# Minibinder variants against a DUF2520 domain-containing protein

The target is a DUF2520 domain-containing protein from Flavobacteriales.

Target sequence: MHLAAIISNNFTNFLFSLSKELTDSKNLDFNILKPLIKETVNKIHKLDPINAQTGPARRNDKNIMKMHLEMLDDKNTISLYKTISDMIKDKYGN

Starting binder sequence: QPLSDDQIRFIYEIALDFVEEIAYYSAYGDDDDGVDDAAAFAKLLDYIGKYVPSPEEAEKLAEEALEYFIEILRDFRARRRRRRRRH

A model of the two together, with the target as the first chain:
């Protein structure tokens, strides 16, 4: 029970922090991501999360994933991107 | 200061991700809690108008976003019909 809350809330907030580092690195205000974050949360009130997955790993867009990895400098963030992308690909048969 | 090409490209990619999220939500939301296609696209236009400072770039992005939005909705609704046929 508590583990699910850690993933859905605590880890998710950490991912928001990582995305803020990316907008900061481009001298862009994190506020540009808030509408996207709002829609990301809103959709799970109507959709089972398995039916709400988007993104290049869901679509098996290898060129976009390669481009994203080339934009990252931190080895832990690169490893995280790869791990999550691989888990998504496995779940959706990509 | 005007935005660099790199900043504009970064905003552009976020806007397209936003299109994808709104389009999926719209495609599933044809019931009580759904957002109709026009209302969903209006949120996208508001986003573009707020964060893309050049009117010419904003108009170009809005046109590309509309095409992508329509494509996502059609693809998603086609997959939804196939799932209902799978027993």
């Amino acid at each position: 029970m508590h583990l699910a809350a850690i993933i859905s809330n605590n880890f998710t907030n950490f991912l928001f922090s990582l995305s803020k580092e990316l907008t900061d690195s481009k001298n862009l205000d994190f506020n540009i991501l808030k509408p996207l974050i709002k829609e990301t949360v809103n959709k799970i009130h109507k959709l089972d999360p398995i039916n709400a997955q988007t993104g290049p790993a869901r679509r098996n867009d290898k060129n976009i994933m390669k481009m994203h990895l080339e934009m990252l400098d931190d080895k832990n963030t690169i490893s995280l991107y790869k791990t999550i992308s691989d888990m998504i690909k496995d779940k959706y048969g990509n | 200061q005007p935005l660099s090409d790199d900043q504009i490209r970064f905003i552009y990619e976020i806007a397209l991700d936003f299109v994808e999220e709104i389009a999926y939500y719209s495609a599933y939301g044809d019931d009580d809690d759904g957002v109709d296609d026009a209302a969903a696209f209006a949120k996208l236009l508001d986003y573009i108008g707020k964060y893309v400072p050049s009117p010419e770039e904003a108009e170009k992005l809005a046109e590309e976003a509309l095409e992508y939005f329509i494509e996502i909705l059609r693809d998603f609704r086609a997959r939804r019909r196939r799932r209902r046929r799978r027993h």

All structures and binding outcomes described here come from computation, not from experimental measurement.

## 1. E20S

The binder's Glu20, in helix 1, packs against target Thr54, hydrogen-bonds to the Gly55 backbone and forms a salt bridge with Arg59. Replacing it with serine is predicted to be neutral, so the starting design remains the baseline. Ser20 only grazes Thr54 and Arg59, which suggests that the glutamate's interactions are dispensable here, perhaps because water competes for them.

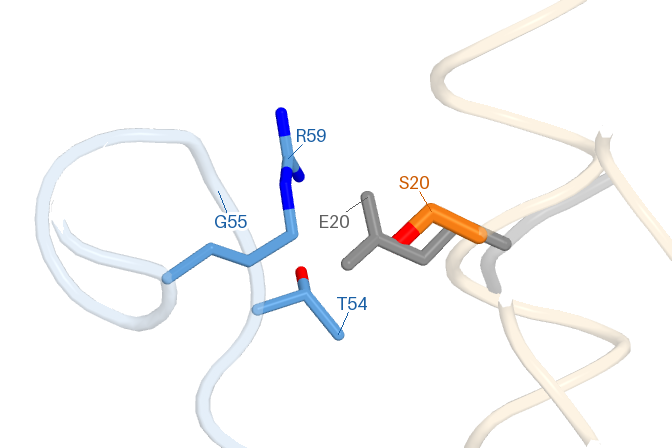
Binder edit E20S near target Thr54, Gly55 and Arg59, with the old side chain in gray, the new one in orange and target residues in blue. Throughout, dashed lines are the polar contacts of just the one model drawn; the description keeps to bonds found in a majority of the models.

## 2. D6Y/Y24E/Y51F

In the binder's helix 1, Asp6 has no stable target contact and Tyr24 rests on target Thr54. Binder Tyr51, in helix 2, hydrogen-bonds to the target's Asn31 backbone and packs against Ile32. The variant ranks worse and is dropped. It cannot be placed reliably on the target, so there are no new contacts to explain the result or implicate one edit.

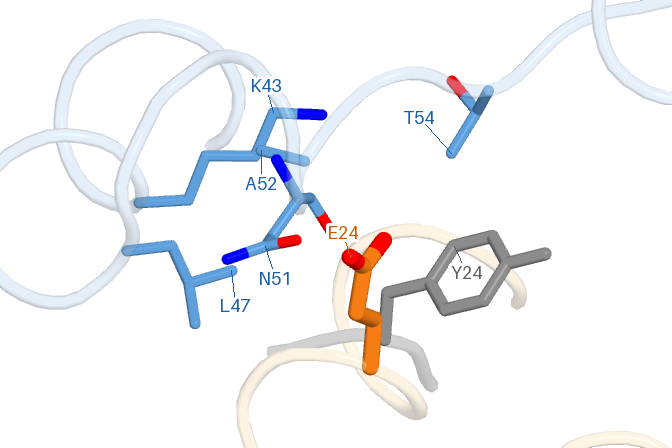
Binder edit Y24E with target Lys43, Leu47, Asn51, Ala52 and Thr54.

## 3. E20I/Y51D/R79K

These edits alter binder Glu20, which contacts target Thr54, Gly55 and Arg59; binder Tyr51, which contacts target Asn31 and Ile32; and binder Arg79 in helix 3, close to the like-charged target Arg58. The result is a predicted loss, and the baseline stands. The binding mode is again uncertain. A carboxylate beside the target's nonpolar Ile32 could be costly, but the edits cannot be separated.

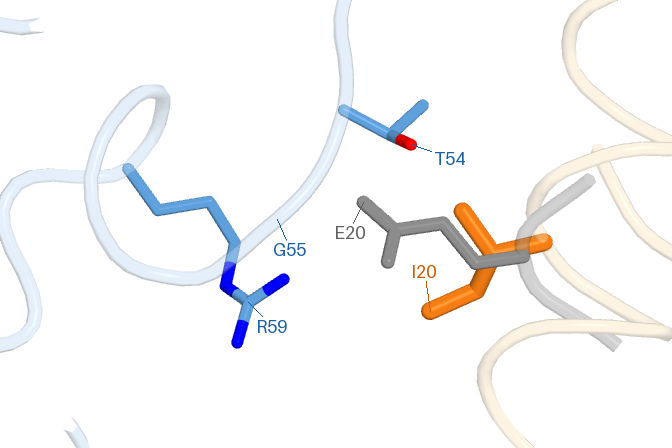
Binder edit E20I with target Thr54, Gly55 and Arg59.

## 4. E13L/F18Y/Y25H

All three positions lie in the binder's helix 1. Glu13 has no lasting contact, Phe18 packs against target Pro35, Leu36 and Glu39, and Tyr25 lies against target Lys43 and Lys46. Predicted affinity increases, making this variant the baseline.

Binder Leu13 now packs against target Met67 and Met71, which binder Arg9 and Phe10, respectively, also reach. Binder Tyr18 keeps Pro35 and Leu36, while His25 only brushes target Glu39. Covering the methionines with a nonpolar side chain is a plausible benefit, though no edit is isolated.

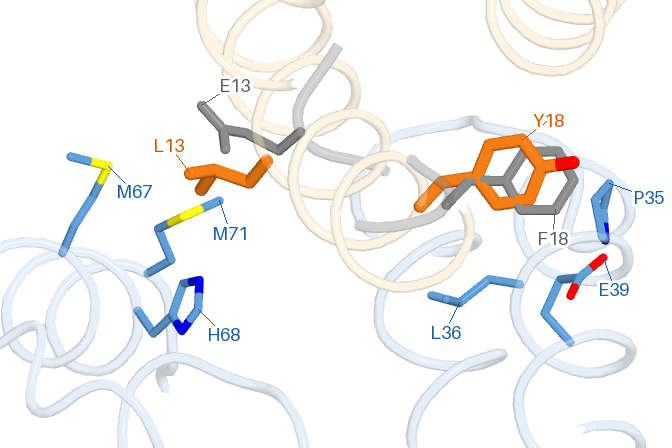
Binder edits F18Y and E13L with target Pro35, Leu36, Glu39, Met67 and Met71.

## 5. Y51Q

Binder Tyr51 now packs against target Asn31 and Ile32. With glutamine in its place, the design ranks about the same, and the edit is not kept. Gln51 still touches Ile32, and binder Asp6 picks up target Lys26. The ring appears unnecessary, possibly because glutamine's methylene groups supply enough packing.

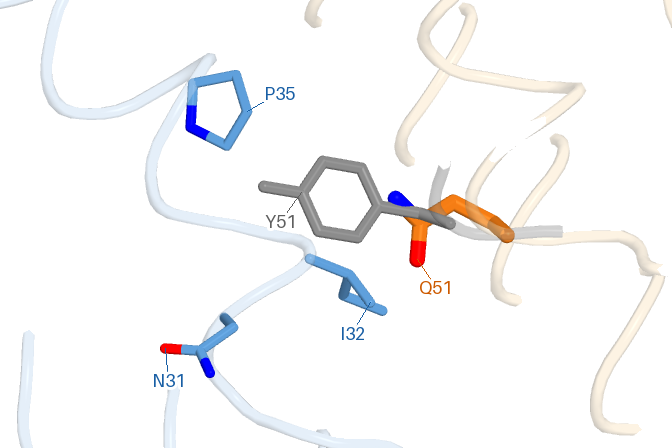
Binder edit Y51Q with target Asn31, Ile32 and Pro35.

## 6. Y24N

In the baseline, binder Tyr24 packs against target Leu47, Ala52 and Thr54 and hydrogen-bonds to the Asn51 backbone. The change to asparagine is predicted to boost binding and is carried forward.

Asn24 gives up Leu47, keeps the other contacts and adds a hydrogen bond to target Lys43. Binder Tyr28 and Arg83 also reach target Asn51, while binder Arg9, Leu13 and Asp17 lose target Met67, Met71 and Leu36, respectively. A compact, neutral amide that both donates and accepts hydrogen bonds probably suits this site better than a bulky ring.

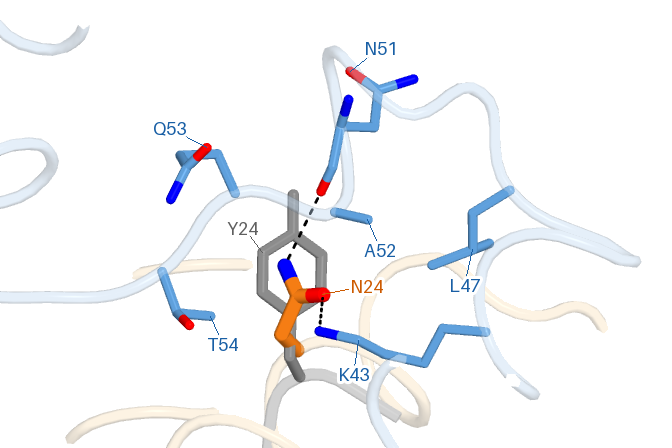
Binder edit Y24N with target Lys43, Leu47, Asn51, Ala52 and Thr54.

## 7. Q7K

Early in the binder's helix 1, Gln7 hydrogen-bonds to the backbone of target Lys26 and Asn27 and packs against Leu28. Lysine is predicted to be deleterious and is rejected. Lys7 keeps Asn27 and Leu28 but loses the Lys26 bond. Elsewhere, binder Ile11 gains target Ile32 and binder Tyr51 leaves target Asn31. Glutamine's amide likely matches this stretch of backbone better, and it brings no positive charge toward Lys26.

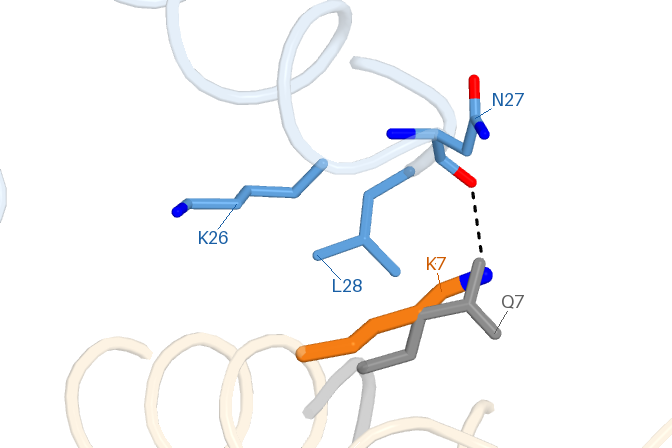
Binder edit Q7K with target Lys26, Asn27 and Leu28.

## 8. Y18T/H25K/G29R

Binder Tyr18 packs against target Pro35 and Leu36, and binder His25 now hydrogen-bonds to target Glu39 and packs against it and Lys43. Binder Gly29, in the loop after helix 1, skims target Leu47. Together the edits are predicted to diminish binding, and none is kept.

Binder Thr18 hardly reaches Leu36, Lys25 forms a salt bridge with Glu39, and Arg29 finds no steady partner. Binder Asn24 loses its bond to Lys43. Thinner packing and added positive charge near the target's lysines may outweigh the new salt bridge.

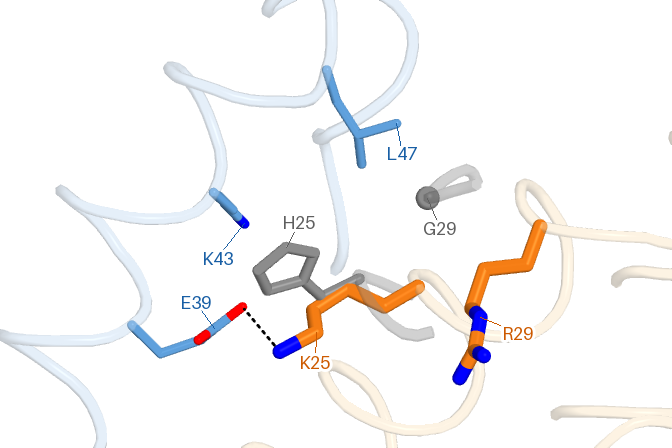
Binder edits H25K and G29R with target Glu39, Lys43 and Leu47.

## 9. L13F

Binder Leu13 packs against target Met67. Enlarging it to phenylalanine leaves predicted affinity essentially unchanged, so leucine stays. Phe13 touches the same methionine and gains no other partner, suggesting that the site accommodates a ring without rewarding the extra bulk.

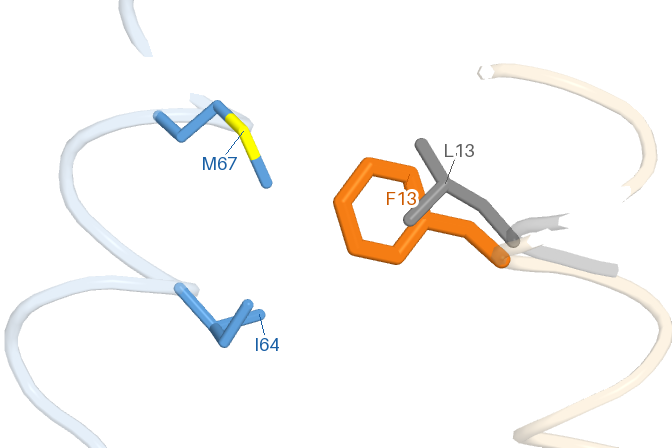
Binder edit L13F with target Ile64 and Met67.

## 10. R79Y

Binder Arg79 still sits near the positively charged target Arg58. Tyrosine here is predicted to be neutral, and the baseline is unchanged. Tyr79 makes no persistent contact, although binder Leu13 regains target Met71. Removing the like-charge pairing seems insufficient by itself, perhaps because flexible arginines can avoid each other.

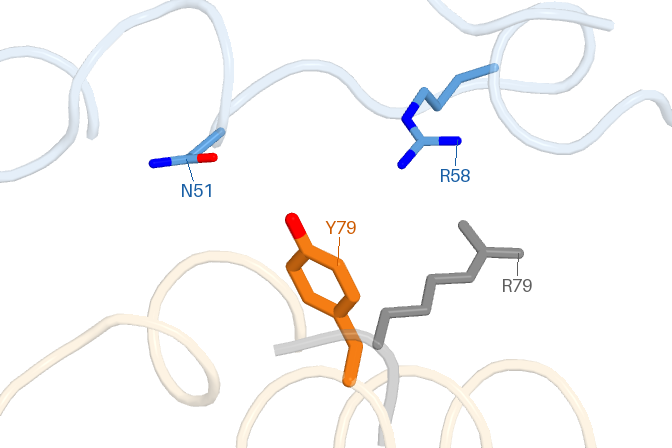
Binder edit R79Y with target Asn51 and Arg58.

## 11. F10Y/I22A/Y51L

In the binder's helix 1, Phe10 packs against target Leu22, Thr23, Lys26 and Leu28, and Ile22 against target Glu39. Binder Tyr51 contacts target Asn31 and Ile32, including a hydrogen bond to the Asn31 backbone. This combination ranks worse and is set aside.

Binder Tyr10 exchanges Leu22 and Thr23 for target Met71, Ala22 loses steady contact, and Leu51 keeps only Ile32. Binder Tyr18 and His25 also shed packing contacts. A general loosening along helix 1 may be responsible, but it cannot be traced to one edit.

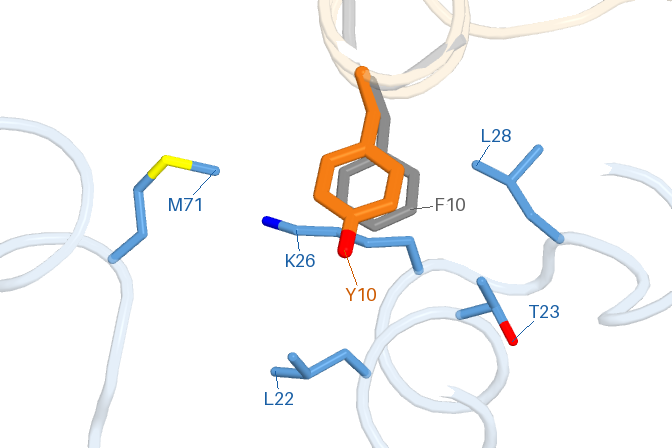
Binder edit F10Y with target Leu22, Thr23, Lys26, Leu28 and Met71.

## 12. Y18M

Binder Tyr18 lies against target Pro35 and Leu36. The methionine variant ranks level with the baseline and is not adopted. Met18 keeps only Leu36 and the binder shifts: its Arg9, Ile11 and Leu13 gain target Met71, Ile32 and Ile64, respectively, while its Gln7, Glu20 and Glu21 give up some contacts. These changes apparently balance, so a ring is not essential at position 18.

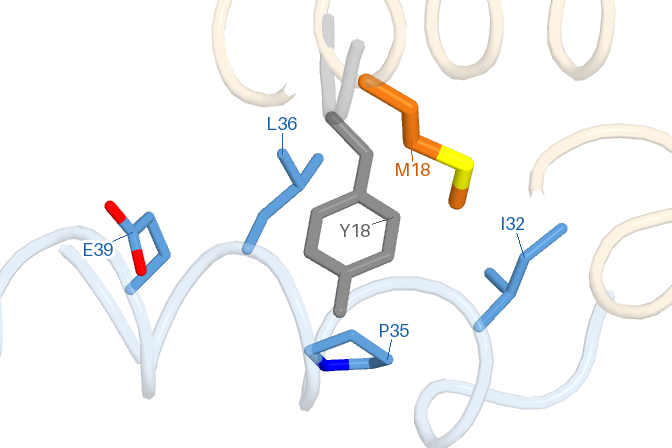
Binder edit Y18M with target Ile32, Pro35, Leu36 and Glu39.

## 13. F76Y

Phe76, in the binder's helix 3, makes only glancing contact with target Thr54. Adding a hydroxyl gives a predicted gain, and this variant becomes the baseline. Tyr76 packs against Thr54, while the salt bridge between binder Lys43 and target Glu39 disappears. No new hydrogen bond is seen, so the benefit probably comes from the longer side chain fitting more closely against the target loop.

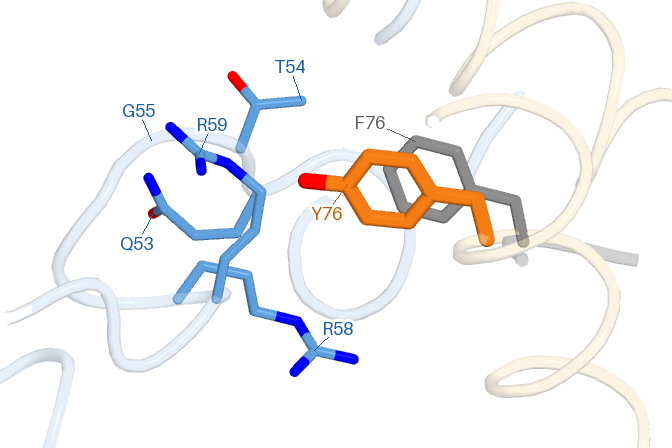
Binder edit F76Y with target Gln53, Thr54, Gly55, Arg58 and Arg59.

## 14. F10W/G29D/R79Y

Binder Phe10 packs against target Leu22, Thr23, Lys26 and Leu28; binder Gly29 grazes target Leu47; and binder Arg79 lies near target Arg58. The variant ranks better, and all three edits enter the baseline.

Binder Trp10 covers Lys26, Leu28 and target Met71, Asp29 forms a salt bridge with target Lys46, and Tyr79 now packs against Arg58. Smaller contacts rearrange along helix 1, with binder Leu13 leaving target Met67 and binder Ile11 gaining target Ile32. The broad indole and the better charge match may both help. R79Y alone was neutral on an earlier baseline, but its share here is unknown.

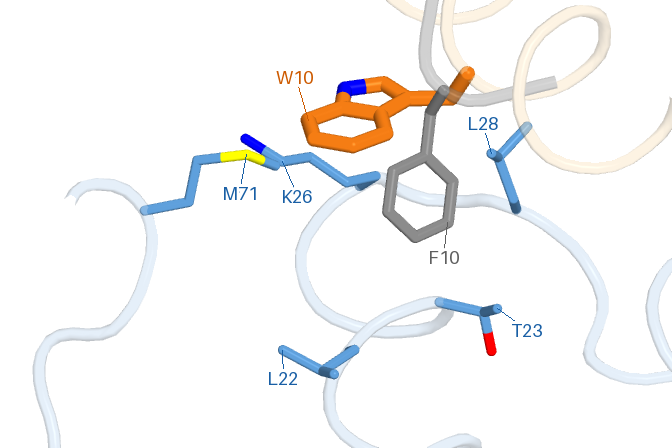
Binder edit F10W with target Leu22, Thr23, Lys26, Leu28 and Met71.

## 15. R9L/I22L/Y28S

Along the binder's helix 1, Arg9 has no stable contact, Ile22 lightly touches target Glu39, and Tyr28 packs against target Leu47 and Asn51. Predicted affinity decreases, and the edits are discarded. Binder Leu9 remains without a partner, Leu22 packs against Glu39, and Ser28 scarcely reaches Leu47. Loss of the ring's coverage at position 28 is the most evident explanation, although that edit is not tested alone.

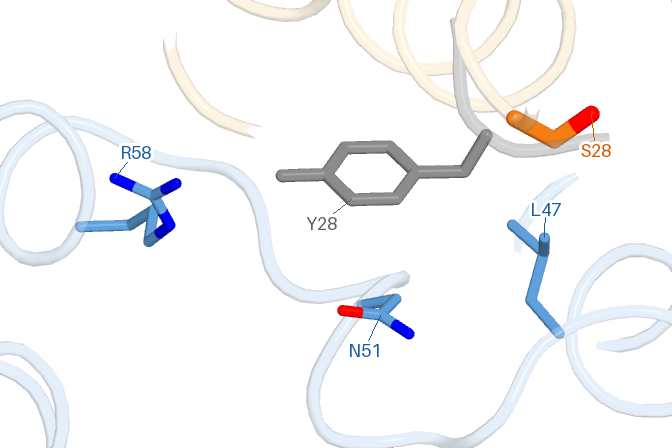
Binder edit Y28S with target Leu47, Asn51 and Arg58.

## 16. D17S/D29I/Y79H

Binder Asp17, in helix 1, packs against target Leu36; binder Asp29 pairs with target Lys46; and binder Tyr79 rests on target Arg58. The edits are predicted to diminish binding, so the baseline holds.

Binder Ser17 keeps Leu36, and Ile29 packs against Lys46 and Leu47 but cannot form the salt bridge. Binder His79 has no steady contact, Tyr76 leaves target Thr54, and Glu21 loses target Glu39 and Thr40. Reduced charge pairing and weaker helix 3 packing could both contribute.

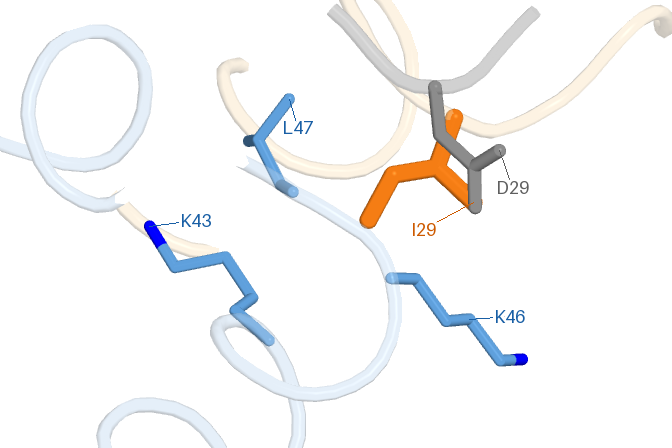
Binder edit D29I with target Lys43, Lys46 and Leu47.

## 17. Q7Y/E21D/H25K

Binder Gln7 bonds to the backbone of target Lys26 and Asn27 and touches Leu28. Binder Glu21, in helix 1, forms a salt bridge with target Lys43, hydrogen-bonds to Thr40 and Thr54, and packs against Leu36, Glu39 and Thr54. Binder His25 bonds to target Glu39 and rests on Lys43. The outcome is a large predicted loss, and the variant is dropped.

Binder Tyr7 retains only Leu28. Binder Asp21 keeps Leu36 and the salt bridge but apparently falls short of both threonines, while Lys25 pairs with Glu39 beside the like-charged Lys43. Losing hydrogen bonds at separate sites likely compounds the cost.

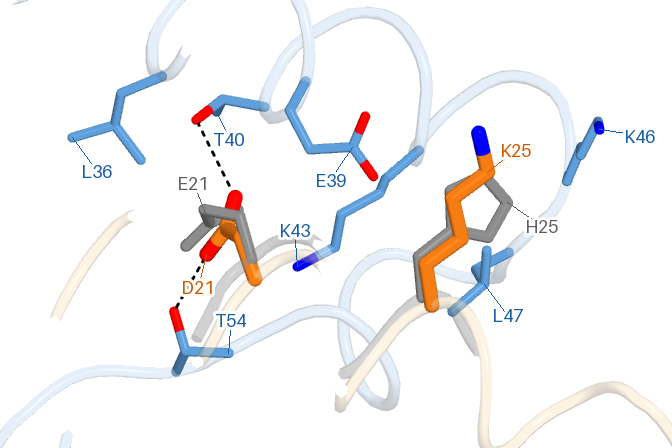
Binder edits E21D and H25K with target Leu36, Glu39, Thr40, Lys43 and Thr54.

## 18. Y18H/E20L/N24E

Binder Tyr18 packs against target Pro35, and binder Glu20 engages target Thr54, Gly55 and Arg59. Binder Asn24 bonds to target Lys43 and the Asn51 backbone and packs against Ala52 and Thr54. This variant ranks far worse and is not kept.

Binder His18 retains Pro35, and Leu20 only brushes Arg59. Binder Glu24 takes over Glu20's former contacts but abandons Lys43, Asn51 and Ala52, while binder Glu21 and His25 lose hydrogen bonds to target Thr40 and Glu39. Since Glu20 was dispensable in the starting design, disruption around position 24 is the likelier cause.

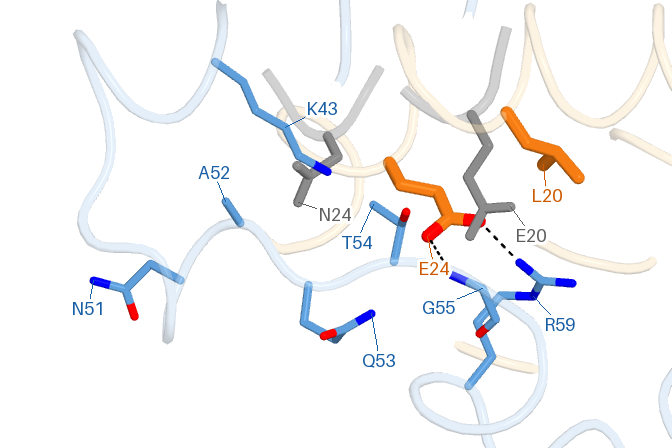
Binder edits N24E and E20L with target Lys43, Asn51, Ala52, Thr54, Gly55 and Arg59.

## 19. I72A

Ile72, in the binder's helix 3, has marginal contact with target Arg59. Trimming it to alanine is predicted to be neutral, and isoleucine is retained. Ala72 makes no steady contact, while binder Ile22 regains target Glu39. Position 72 seems too peripheral to contribute much to the interface.

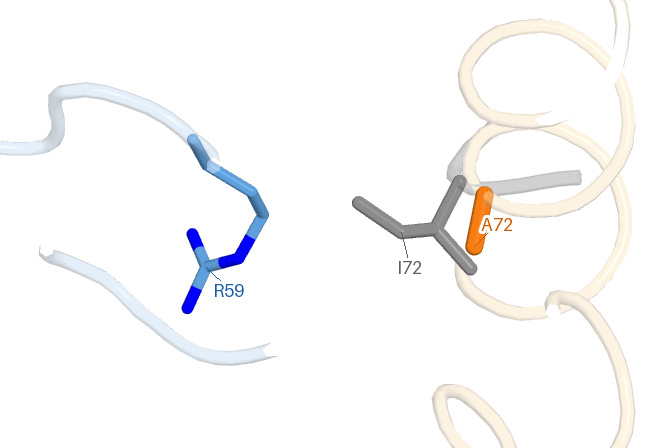
Binder edit I72A with target Arg59.

## What the predictions favor for this target

The best design is variant 14, which carries F10W/E13L/F18Y/Y24N/Y25H/G29D/F76Y/R79Y. It ranks far better than the start, and its interface is predicted with confidence.

Final binder sequence: QPLSDDQIRWIYLIALDYVEEIANHSAYDDDDDGVDDAAAFAKLLDYIGKYVPSPEEAEKLAEEALEYFIEILRDYRAYRRRRRRRH

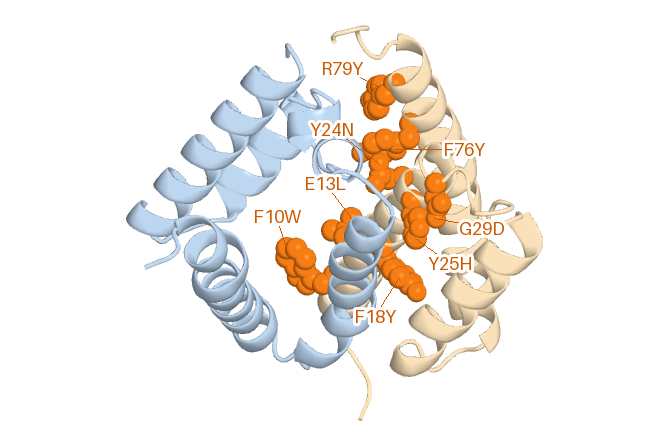
The final complex, with the target in pale blue, the binder in pale orange and side chains that differ from the start as orange spheres.

The binder's helix 1 carries most of the modelled interface. Near its start, the predictions favor a neutral amide at position 7 for the backbone of target Lys26 and Asn27. Binder Trp10, Ile11 and Ile14 cover the nonpolar target residues Leu28, Ile32, Leu33 and Met71. Binder Tyr18 and Tyr47 extend this packing to target Pro35, though Ile11, Ile14 and Tyr47 were never varied.

Farther along, the predictions favor polar side chains of the right length: binder Glu21 for target Thr40, Lys43 and Thr54, Asn24 for Lys43 and the Asn51 backbone, and His25 for Glu39. Beyond these, binder Tyr28 covers target Leu47, Asp29 pairs with Lys46, and Tyr76 and Tyr79 rest on Thr54 and Arg58. Of the adopted edits, only Y24N and F76Y show predicted gains in isolation.

Binder positions 13, 18, 20, 51 and 72 each tolerate the single substitution tested. The predictions disfavor lysine at position 7. With less certainty, because these edits came in groups, they also argue against glutamate at 24, shortening Glu21, removing the ring at 28, and placing positive charge at 25 or 29 near the target's lysines.